Interviewer: How does a nanobody grip a largely helical surface where hydrophobic side chains lie among charged and polar ones? That is the problem at this site on a LuxR family transcriptional regulator from Gammaproteobacteria.

The target sequence is: MCQQHWQQQPLRLAESAQPSQELRTWVEQAIQSFGAQRLSPREQEITALLIQGLDSQEIADALAISHGTVKNHRKRIYAQLHVSSLSELFQLFLNHLIGAAAD

The starting nanobody is: ELQLVESGGGLVQAGGSLTVSCAASGDSISGMTVGWSRQAPGKERELVAEIYFNGAIEYADTVKGRFTISRDNAKNTLYLQMNSLKPEDTAMYYCAALNILFSRSARRHWGQGTQVTVSG

Predicted complex (target, then binder):
């Protein structure tokens, strides 16, 4: 990905850090902040796992909670973020990620 | 690989205070969801306190106002300060960490536990 979208005069990816490390940090920060204004901490945690490709059972195992509990959380997450599918959730995350890069 | 070692457990009188620690090695716990759970004899393990990967803190209702969870990233150590202890707080206390980020098979990693016994 070209870094032109950053539009930051002091952006120093090529000069100060490995490009993959800068990109990793950017993505980490986007995942950590996604949904912060609308979701509870548990919902943000589940959202982070959904975005990274875990299904409901994998999330249940990771968090040591029931599959039904995860499905209830997913329903509330979708309602709070005004999305109706994982595809829409991921599109919303991508927009958030691109907005974080513009900062 | 991440290793978690709890310490600081012991015997304390009801109304007393105790701090348990969890030293992490092999990976940084900064940015992970970390927390404390406890298991009393004959009971299921229950969550006590958690610091989520985004820094938010949550407590079980049974310990709110008495227990404080904290993390020292420089020492890679998680703490649980327990005040106003009651006999029902008697349990094995376990530290846990979960790396949410960039892990396709995320799973909670557990320490071996430290015993807290509240008498009186």
């Amino acid at each position: 990905m070209c870094q032109q979208h950053w539009q930051q005069q002091p952006l120093r990816l090529a000069e100060s850090a490995q490009p993959s490390q800068e990109l990793r940090t950017w993505v980490e920060q986007a995942i950590q902040s996604f949904g912060a204004q609308r979701l509870s901490p548990r919902e943000q945690e589940i959202t982070a796992l959904l975005i990274q490709g875990l299904d409901s059972q994998e999330i249940a195992d990771a968090l040591a909670i029931s599959h039904g509990t995860v499905k209830n959380h997913r329903k509330r997450i979708y309602a709070q973020l005004h999305v109706s599918s994982l595809s829409e959730l991921f599109q919303l995350f991508l927009n958030h990620l691109i907005g974080a890069a513009a900062d | 690989e991440l290793q978690l070692v709890e310490s600081g457990g012991g015997l304390v009188q009801a109304g007393g205070s105790l701090t348990v620690s969890c030293a992490a090695s092999g990976d940084s716990i900064s940015g992970m969801t970390v927390g404390w759970s406890r298991q009393a004899p004959g009971k299921e393990r229950e969550l006590v306190a958690e610091i989520y990967f985004n820094g938010a803190i949550e407590y079980a209702d049974t310990v709110k106002g008495r227990f404080t969870i904290s993390r020292d990233n420089a020492k890679n150590t998680l703490y649980l300060q327990m005040n106003s202890l009651k006999p029902e707080d008697t349990a094995m206390y376990y530290c846990a960490a979960l790396n949410i980020l960039f892990s396709r098979s995320a799973r909670r990693h557990w320490g071996q536990g430290t015993q807290v016994t509240v008498s009186g």

Designer: It has to cover the nonpolar patches while leaving the polar groups with partners or water. Every structure and every verdict on binding here comes from computation, with no experimental measurement behind it. Numbering runs sequentially along each chain, without an antibody scheme, and each trial is compared with the best design so far, the incumbent.

Interviewer: The first mutation is Y52E, in CDR2. What does it replace?

Designer: The binder's Tyr52 lies against the target's Pro41, Arg42 and Glu45. Glutamate is predicted to be strongly deleterious, and the variant has no reliable pose. Losing the ring and bringing a negative charge toward Glu45 probably both hurt.

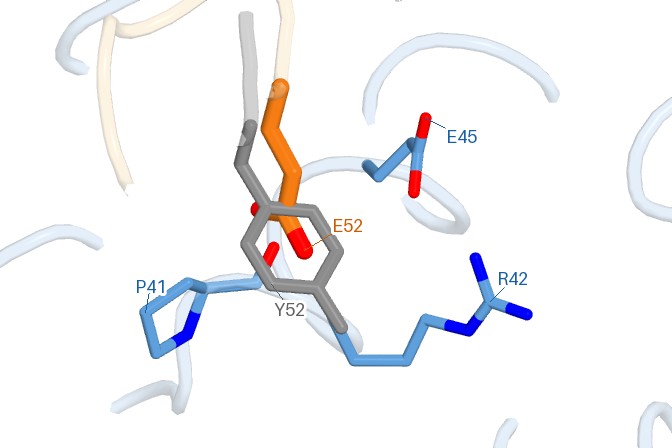
Y52E is shown with the old side chain in gray, the new one in orange, and target Pro41, Arg42 and Glu45 in blue. The close-ups each come from a single predicted structure, whose polar contacts are dashed; the discussion ignores those that don't recur across predictions.

Interviewer: What about T33Y, in CDR1?

Designer: The binder's Thr33 touches the target's Glu45 and hydrogen-bonds to it. The mutation is a predicted loss. Tyrosine still touches Glu45 but drops the hydrogen bond, which may outweigh a new one from binder Arg108 to the backbone of target Leu63.

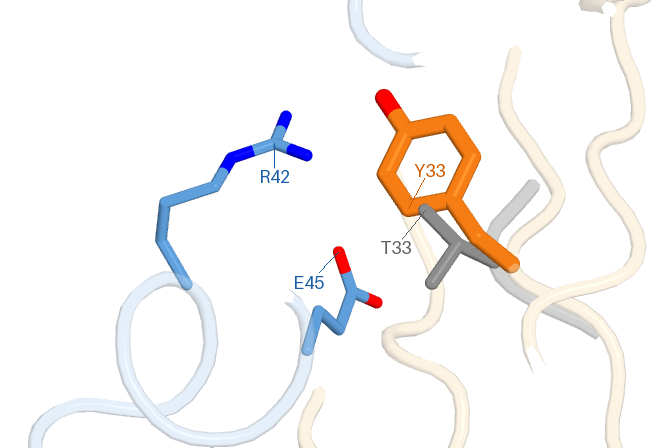
T33Y is shown with target Arg42 and Glu45.

Interviewer: How does F53V fare?

Designer: Phe53, in CDR2, spans the target's Ile31, Gln32, Gln44, Glu45 and Ala48. Valine is predicted to be deleterious. No dependable pose emerges, but a short side chain presumably cannot bridge these two helices as the ring does.

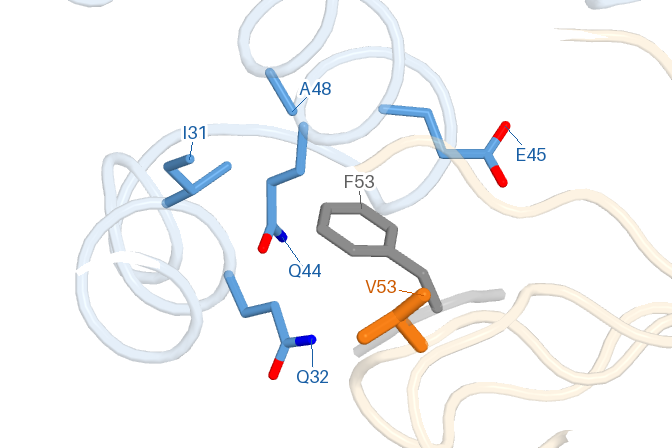
F53V is shown with target Ile31, Gln32, Gln44, Glu45 and Ala48.

Interviewer: And S28T?

Designer: Ser28, in CDR1, has no consistent contact with the target. The change is predicted to be neutral, so serine stays. Threonine finds no partner either, which likely explains the indifference.

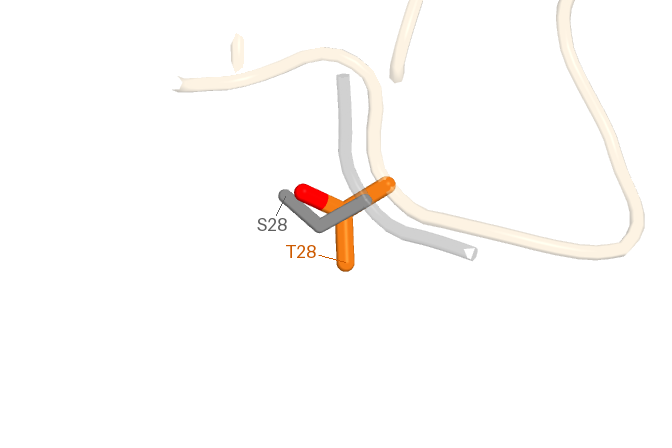
S28T is shown with no target residue near enough to draw.

Interviewer: What happens with Y52D/F53V?

Designer: This replaces both neighboring CDR2 rings, one over target Pro41, Arg42 and Glu45, the other reaching across to Ile31 and Gln32. The predicted loss is large, and the binder cannot be placed with confidence. Since F53V alone costs less, aspartate probably adds damage, much as glutamate does at that position.

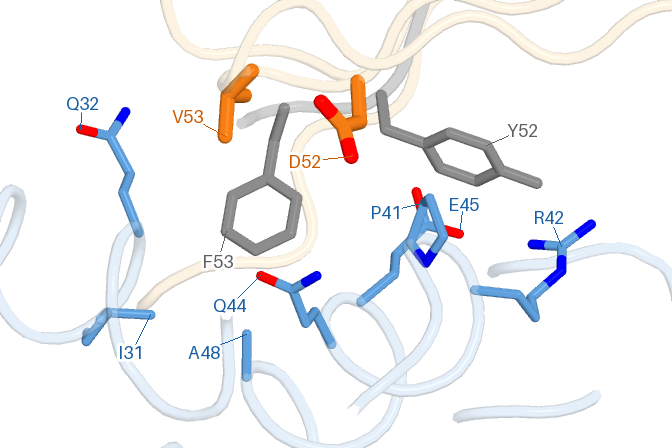
Y52D/F53V is laid onto the earlier design's pose, with target Ile31, Gln32, Pro41, Arg42, Gln44, Glu45 and Ala48.

Interviewer: In CDR3, what does F102L do?

Designer: The binder's Phe102 rests on target Arg24, Val27 and Glu28, and its backbone hydrogen-bonds to Gln52. Leucine is predicted to be neutral and is not adopted. It keeps those contacts and adds a backbone hydrogen bond to Arg24, so a sizeable hydrophobic group seems sufficient here, aromatic or not.

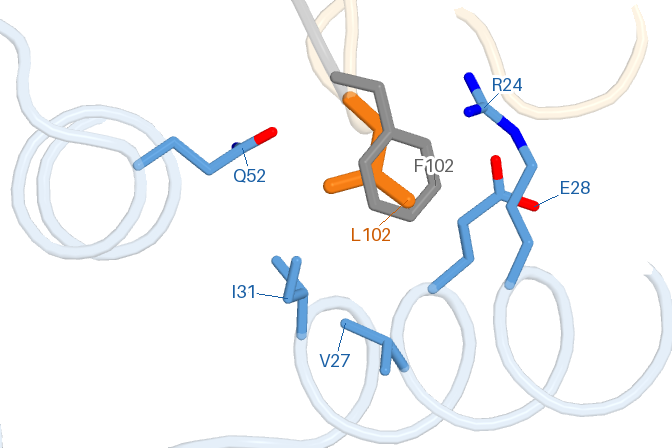
F102L is shown with target Arg24, Val27, Glu28, Ile31 and Gln52.

Interviewer: And the pair Y52E/L98F?

Designer: Binder Tyr52 covers the patch around target Pro41, while Leu98 in CDR3 only grazes target Glu45, Ala62 and Leu63. Together the mutations give a large predicted loss, with no trustworthy pose. Y52E does that alone, so we learn little about L98F.

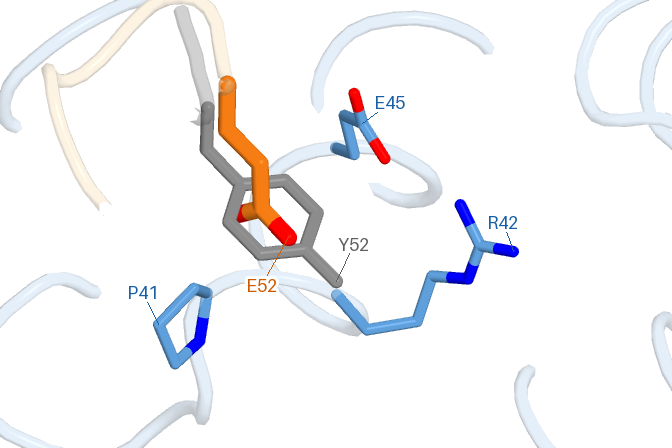
Y52E is shown with target Pro41, Arg42 and Glu45.

Interviewer: What comes of R107K?

Designer: Arg107, in CDR3, makes no lasting contact with the target. The prediction is neutral, and the incumbent stands. Lysine keeps the charge and is equally unengaged.

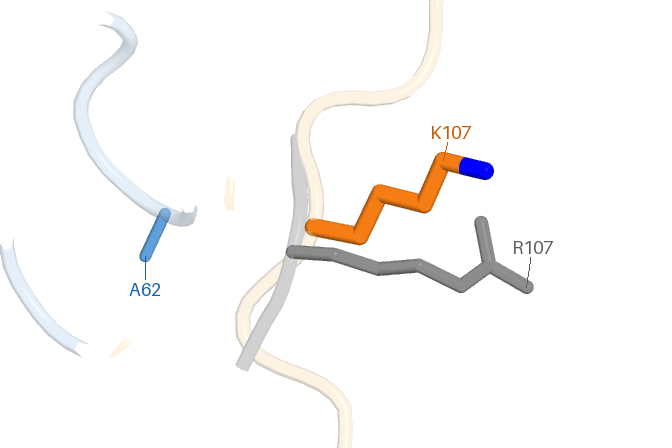
R107K is shown with target Ala62.

Interviewer: What about F53T?

Designer: This removes the binder's ring from between the target helices carrying Ile31 and Ala48. It is predicted to be strongly deleterious, with no settled pose. Threonine resembles valine in shape yet fares worse, suggesting that polarity adds a penalty to the lost bulk.

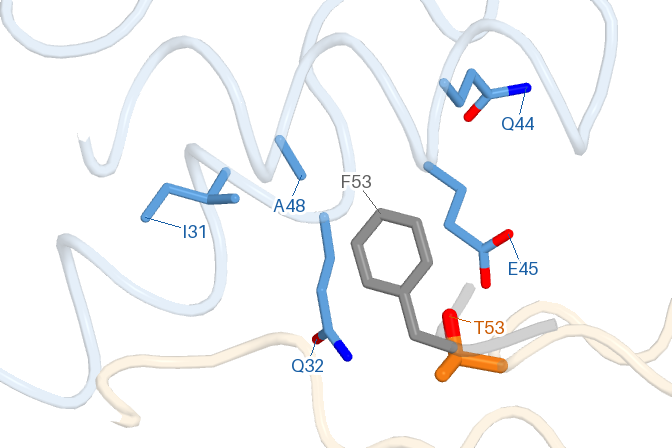
F53T is shown with target Ile31, Gln32, Gln44, Glu45 and Ala48.

Interviewer: How does F53P/F102T turn out?

Designer: It replaces that same ring and the one lying on target Arg24, Val27 and Glu28. The result is a predicted loss. Pro53 merely brushes target Gln32, and Thr102 scarcely reaches target Gln52. Binder Asn54 loses its hydrogen bond to Gln44, although binder Arg108 gains one to the Leu63 backbone. Reduced hydrophobic coverage is the likely cause, but neither mutation is isolated.

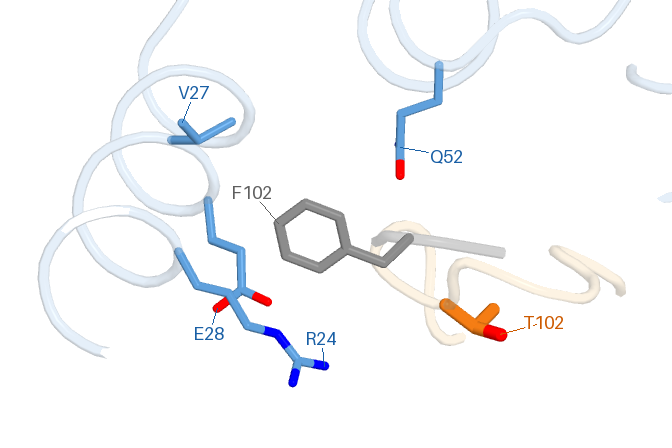
F102T is shown with target Arg24, Val27, Glu28 and Gln52.

Interviewer: What does Y52F/R107K do?

Designer: Binder Tyr52 sits on target Pro41, Arg42 and Glu45, and binder Arg107 has no regular partner. The pair is predicted to be beneficial and becomes the incumbent. Phe52 covers the same residues, Lys107 remains unengaged, and binder Glu50 now lies near the like-charged target Glu45. Because R107K alone is neutral, Y52F probably supplies the gain. The contacts do not explain it, though shedding the hydroxyl may make the ring easier to bury.

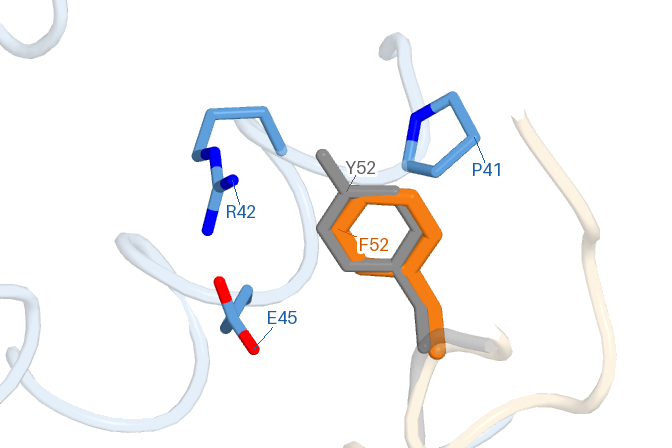
Y52F is shown with target Pro41, Arg42 and Glu45.

Interviewer: From that incumbent, what about E50W?

Designer: Glu50, in CDR2, forms a salt bridge with target Arg42 while sitting near Glu45. Tryptophan brings a predicted loss. It finds no stable contact, though binder Arg108 now leans on target Leu63. The salt bridge seems worth more than relief from the nearby negative charge.

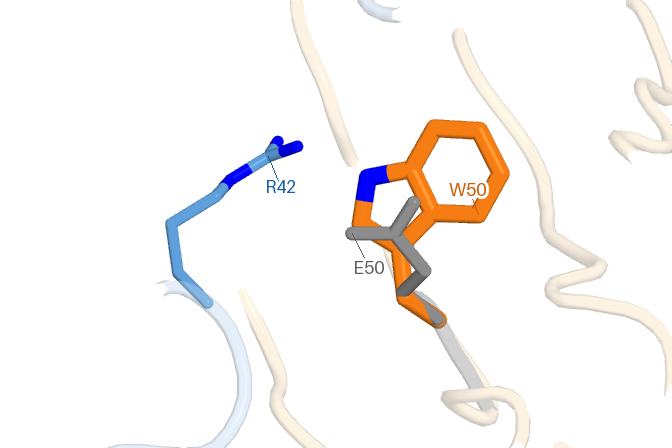
E50W is shown with target Arg42.

Interviewer: And E50S/I100L?

Designer: Besides that salt-bridging glutamate, this changes CDR3's Ile100, which contacts target Glu45 and Leu49 and hydrogen-bonds through its backbone to Gln52. The combination is predicted to be deleterious. Leu100 preserves those interactions, whereas Ser50 has no consistent partner. The missing bridge is again a suspect, but leucine may contribute.

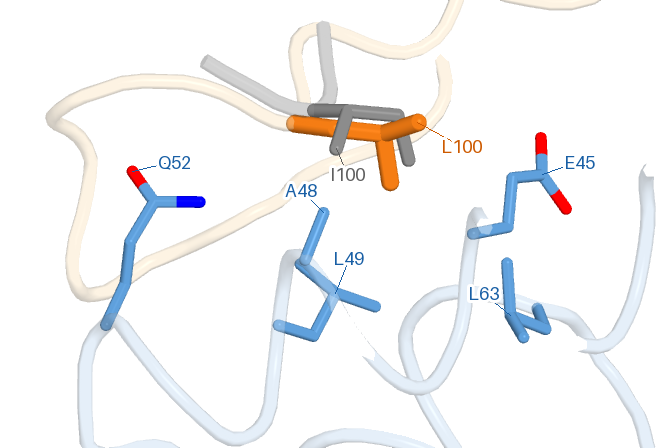
I100L is shown with target Glu45, Ala48, Leu49, Gln52 and Leu63.

Interviewer: How does A56R fare?

Designer: Ala56, in CDR2, touches target Pro41. Arginine gives a predicted gain and is carried forward. It lies along target Ser40 and Pro41 and hydrogen-bonds to Gln44 and the Leu39 backbone. Elsewhere, binder Asn54 gains a hydrogen bond to the backbone of target Gln32, binder Leu101 loses touch with Gln32, and binder Glu50 is no longer close to Glu45. The long side chain probably helps by reaching polar groups that alanine cannot.

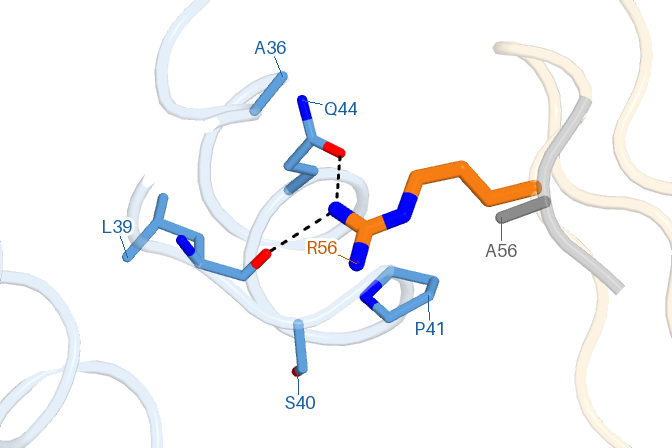
A56R is shown with target Ala36, Leu39, Ser40, Pro41 and Gln44.

Interviewer: What happens with R104Q?

Designer: In the incumbent, CDR3's Arg104 makes a salt bridge with target Glu58 and a hydrogen bond to the backbone of target Gly53. The mutation is predicted to be neutral, so arginine remains. Glutamine gives up both interactions, while binder Leu101 regains target Gln32. Either the changes offset each other or the arginine's contacts contribute little.

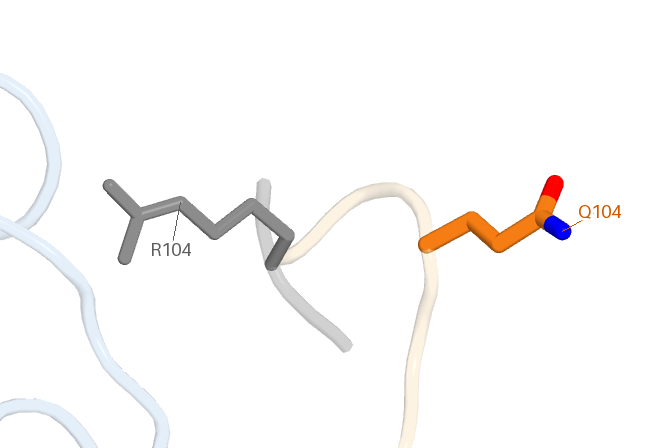
R104Q is shown with the old binder laid onto the new pose and no target residue near enough to draw.

Interviewer: And N54P?

Designer: Asn54, in CDR2, rests against target Gln32 and hydrogen-bonds to its backbone and to Gln44. A large predicted loss follows, leaving the pose uncertain. Proline cannot donate hydrogen bonds, and it may also distort the loop that presents the binder's Phe52 and Phe53.

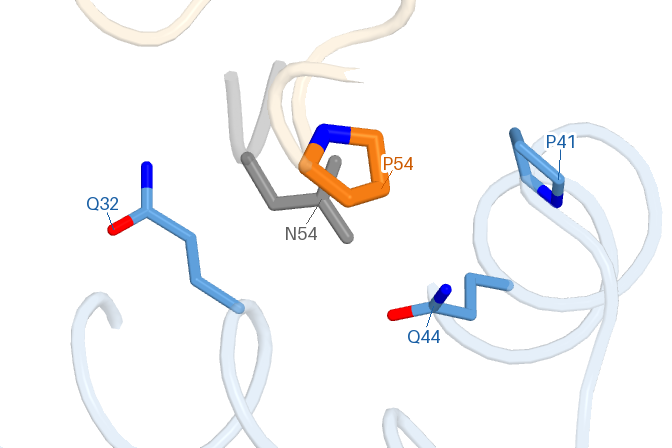
N54P is shown with target Gln32, Pro41 and Gln44.

Interviewer: What about E58S/I100F?

Designer: The binder's own Glu58, in CDR2, touches target Pro41, and its Ile100 meets target Glu45, Leu49 and Gln52. This pair is predicted to be strongly deleterious. Ser58 falls out of contact, and Phe100 lies on Ala48 and Leu49 without the backbone hydrogen bond to Gln52. Binder Glu50 is also near target Glu45 again. The bulky ring may displace CDR3, but the two mutations' effects cannot be separated.

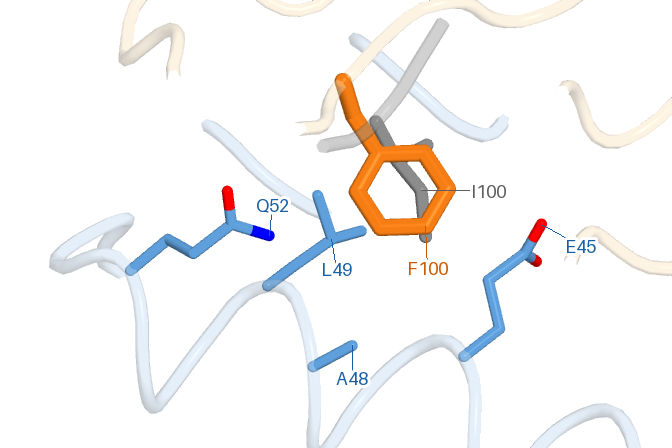
I100F is shown with target Glu45, Ala48, Leu49 and Gln52.

Interviewer: What does F52W do?

Designer: Binder Phe52 covers target Pro41, Arg42 and Glu45. With tryptophan the predicted loss is large, and no convincing pose appears. Being aromatic is apparently not enough, and the double ring is probably too big for the space.

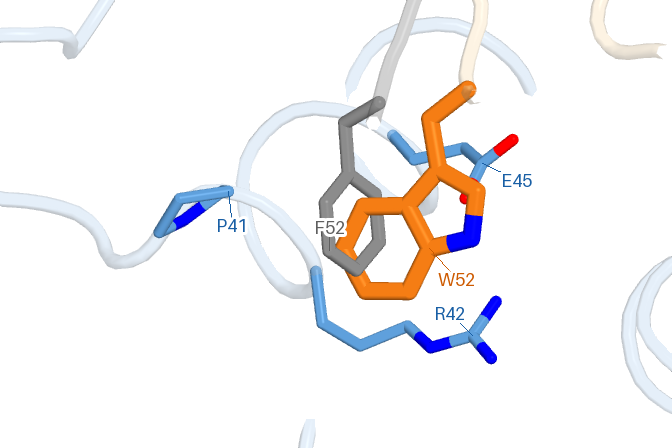
F52W is shown with target Pro41, Arg42 and Glu45.

Interviewer: And I100V?

Designer: Binder Ile100 sits against target Glu45 and Leu49, with its backbone bonded to Gln52. Valine is predicted to be beneficial and is kept. It retains all those interactions, and binder Leu101 again touches target Gln32. The smaller side chain may let the loop settle more comfortably, although that regained contact also appears in the neutral R104Q trial and may not explain the gain.

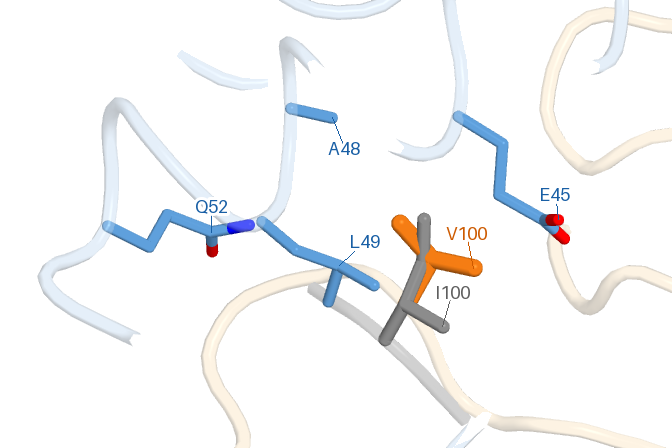
I100V is shown with target Glu45, Ala48, Leu49 and Gln52.

Interviewer: Which design is best overall?

Designer: The one carrying Y52F/A56R/I100V/R107K, a large predicted gain over the start, with a confidently modelled interface.

Its sequence is: ELQLVESGGGLVQAGGSLTVSCAASGDSISGMTVGWSRQAPGKERELVAEIFFNGRIEYADTVKGRFTISRDNAKNTLYLQMNSLKPEDTAMYYCAALNVLFSRSAKRHWGQGTQVTVSG

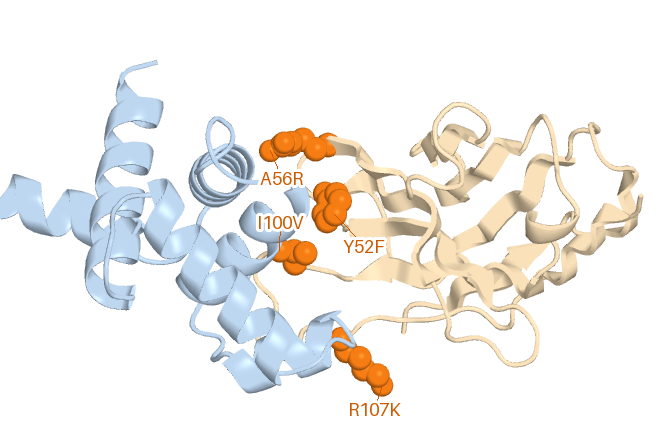
The final complex has the target in pale blue, the binder in pale orange, and the side chains that differ from the start as orange spheres.

Interviewer: So what does this target want from a binder?

Designer: The predictions favor a hydrophobic center built on CDR2, with phenylalanine at binder position 52 over target Pro41, Arg42 and Glu45, and another at 53 bridging the helices. In CDR3 they favor a compact valine at 100 against target Leu49, and accept phenylalanine or leucine at 102, with both backbones bonded to target Gln52. Binder Leu101 adds contact between them, though no trial varies it.

Around that center, they favor polar binder side chains with specific target partners: Thr33 for Glu45, Glu50 for Arg42, Asn54 for Gln32 and Gln44, and Arg56 for Gln44 and the Leu39 backbone. Binder positions 28, 104 and 107 tolerate the substitutions tried. The predictions argue against acidic residues or tryptophan at 52, small side chains at 53 (especially polar threonine), proline at 54, tyrosine at 33, and giving up the salt bridge at 50. Less certainly, they also disfavor a bulky ring at 100.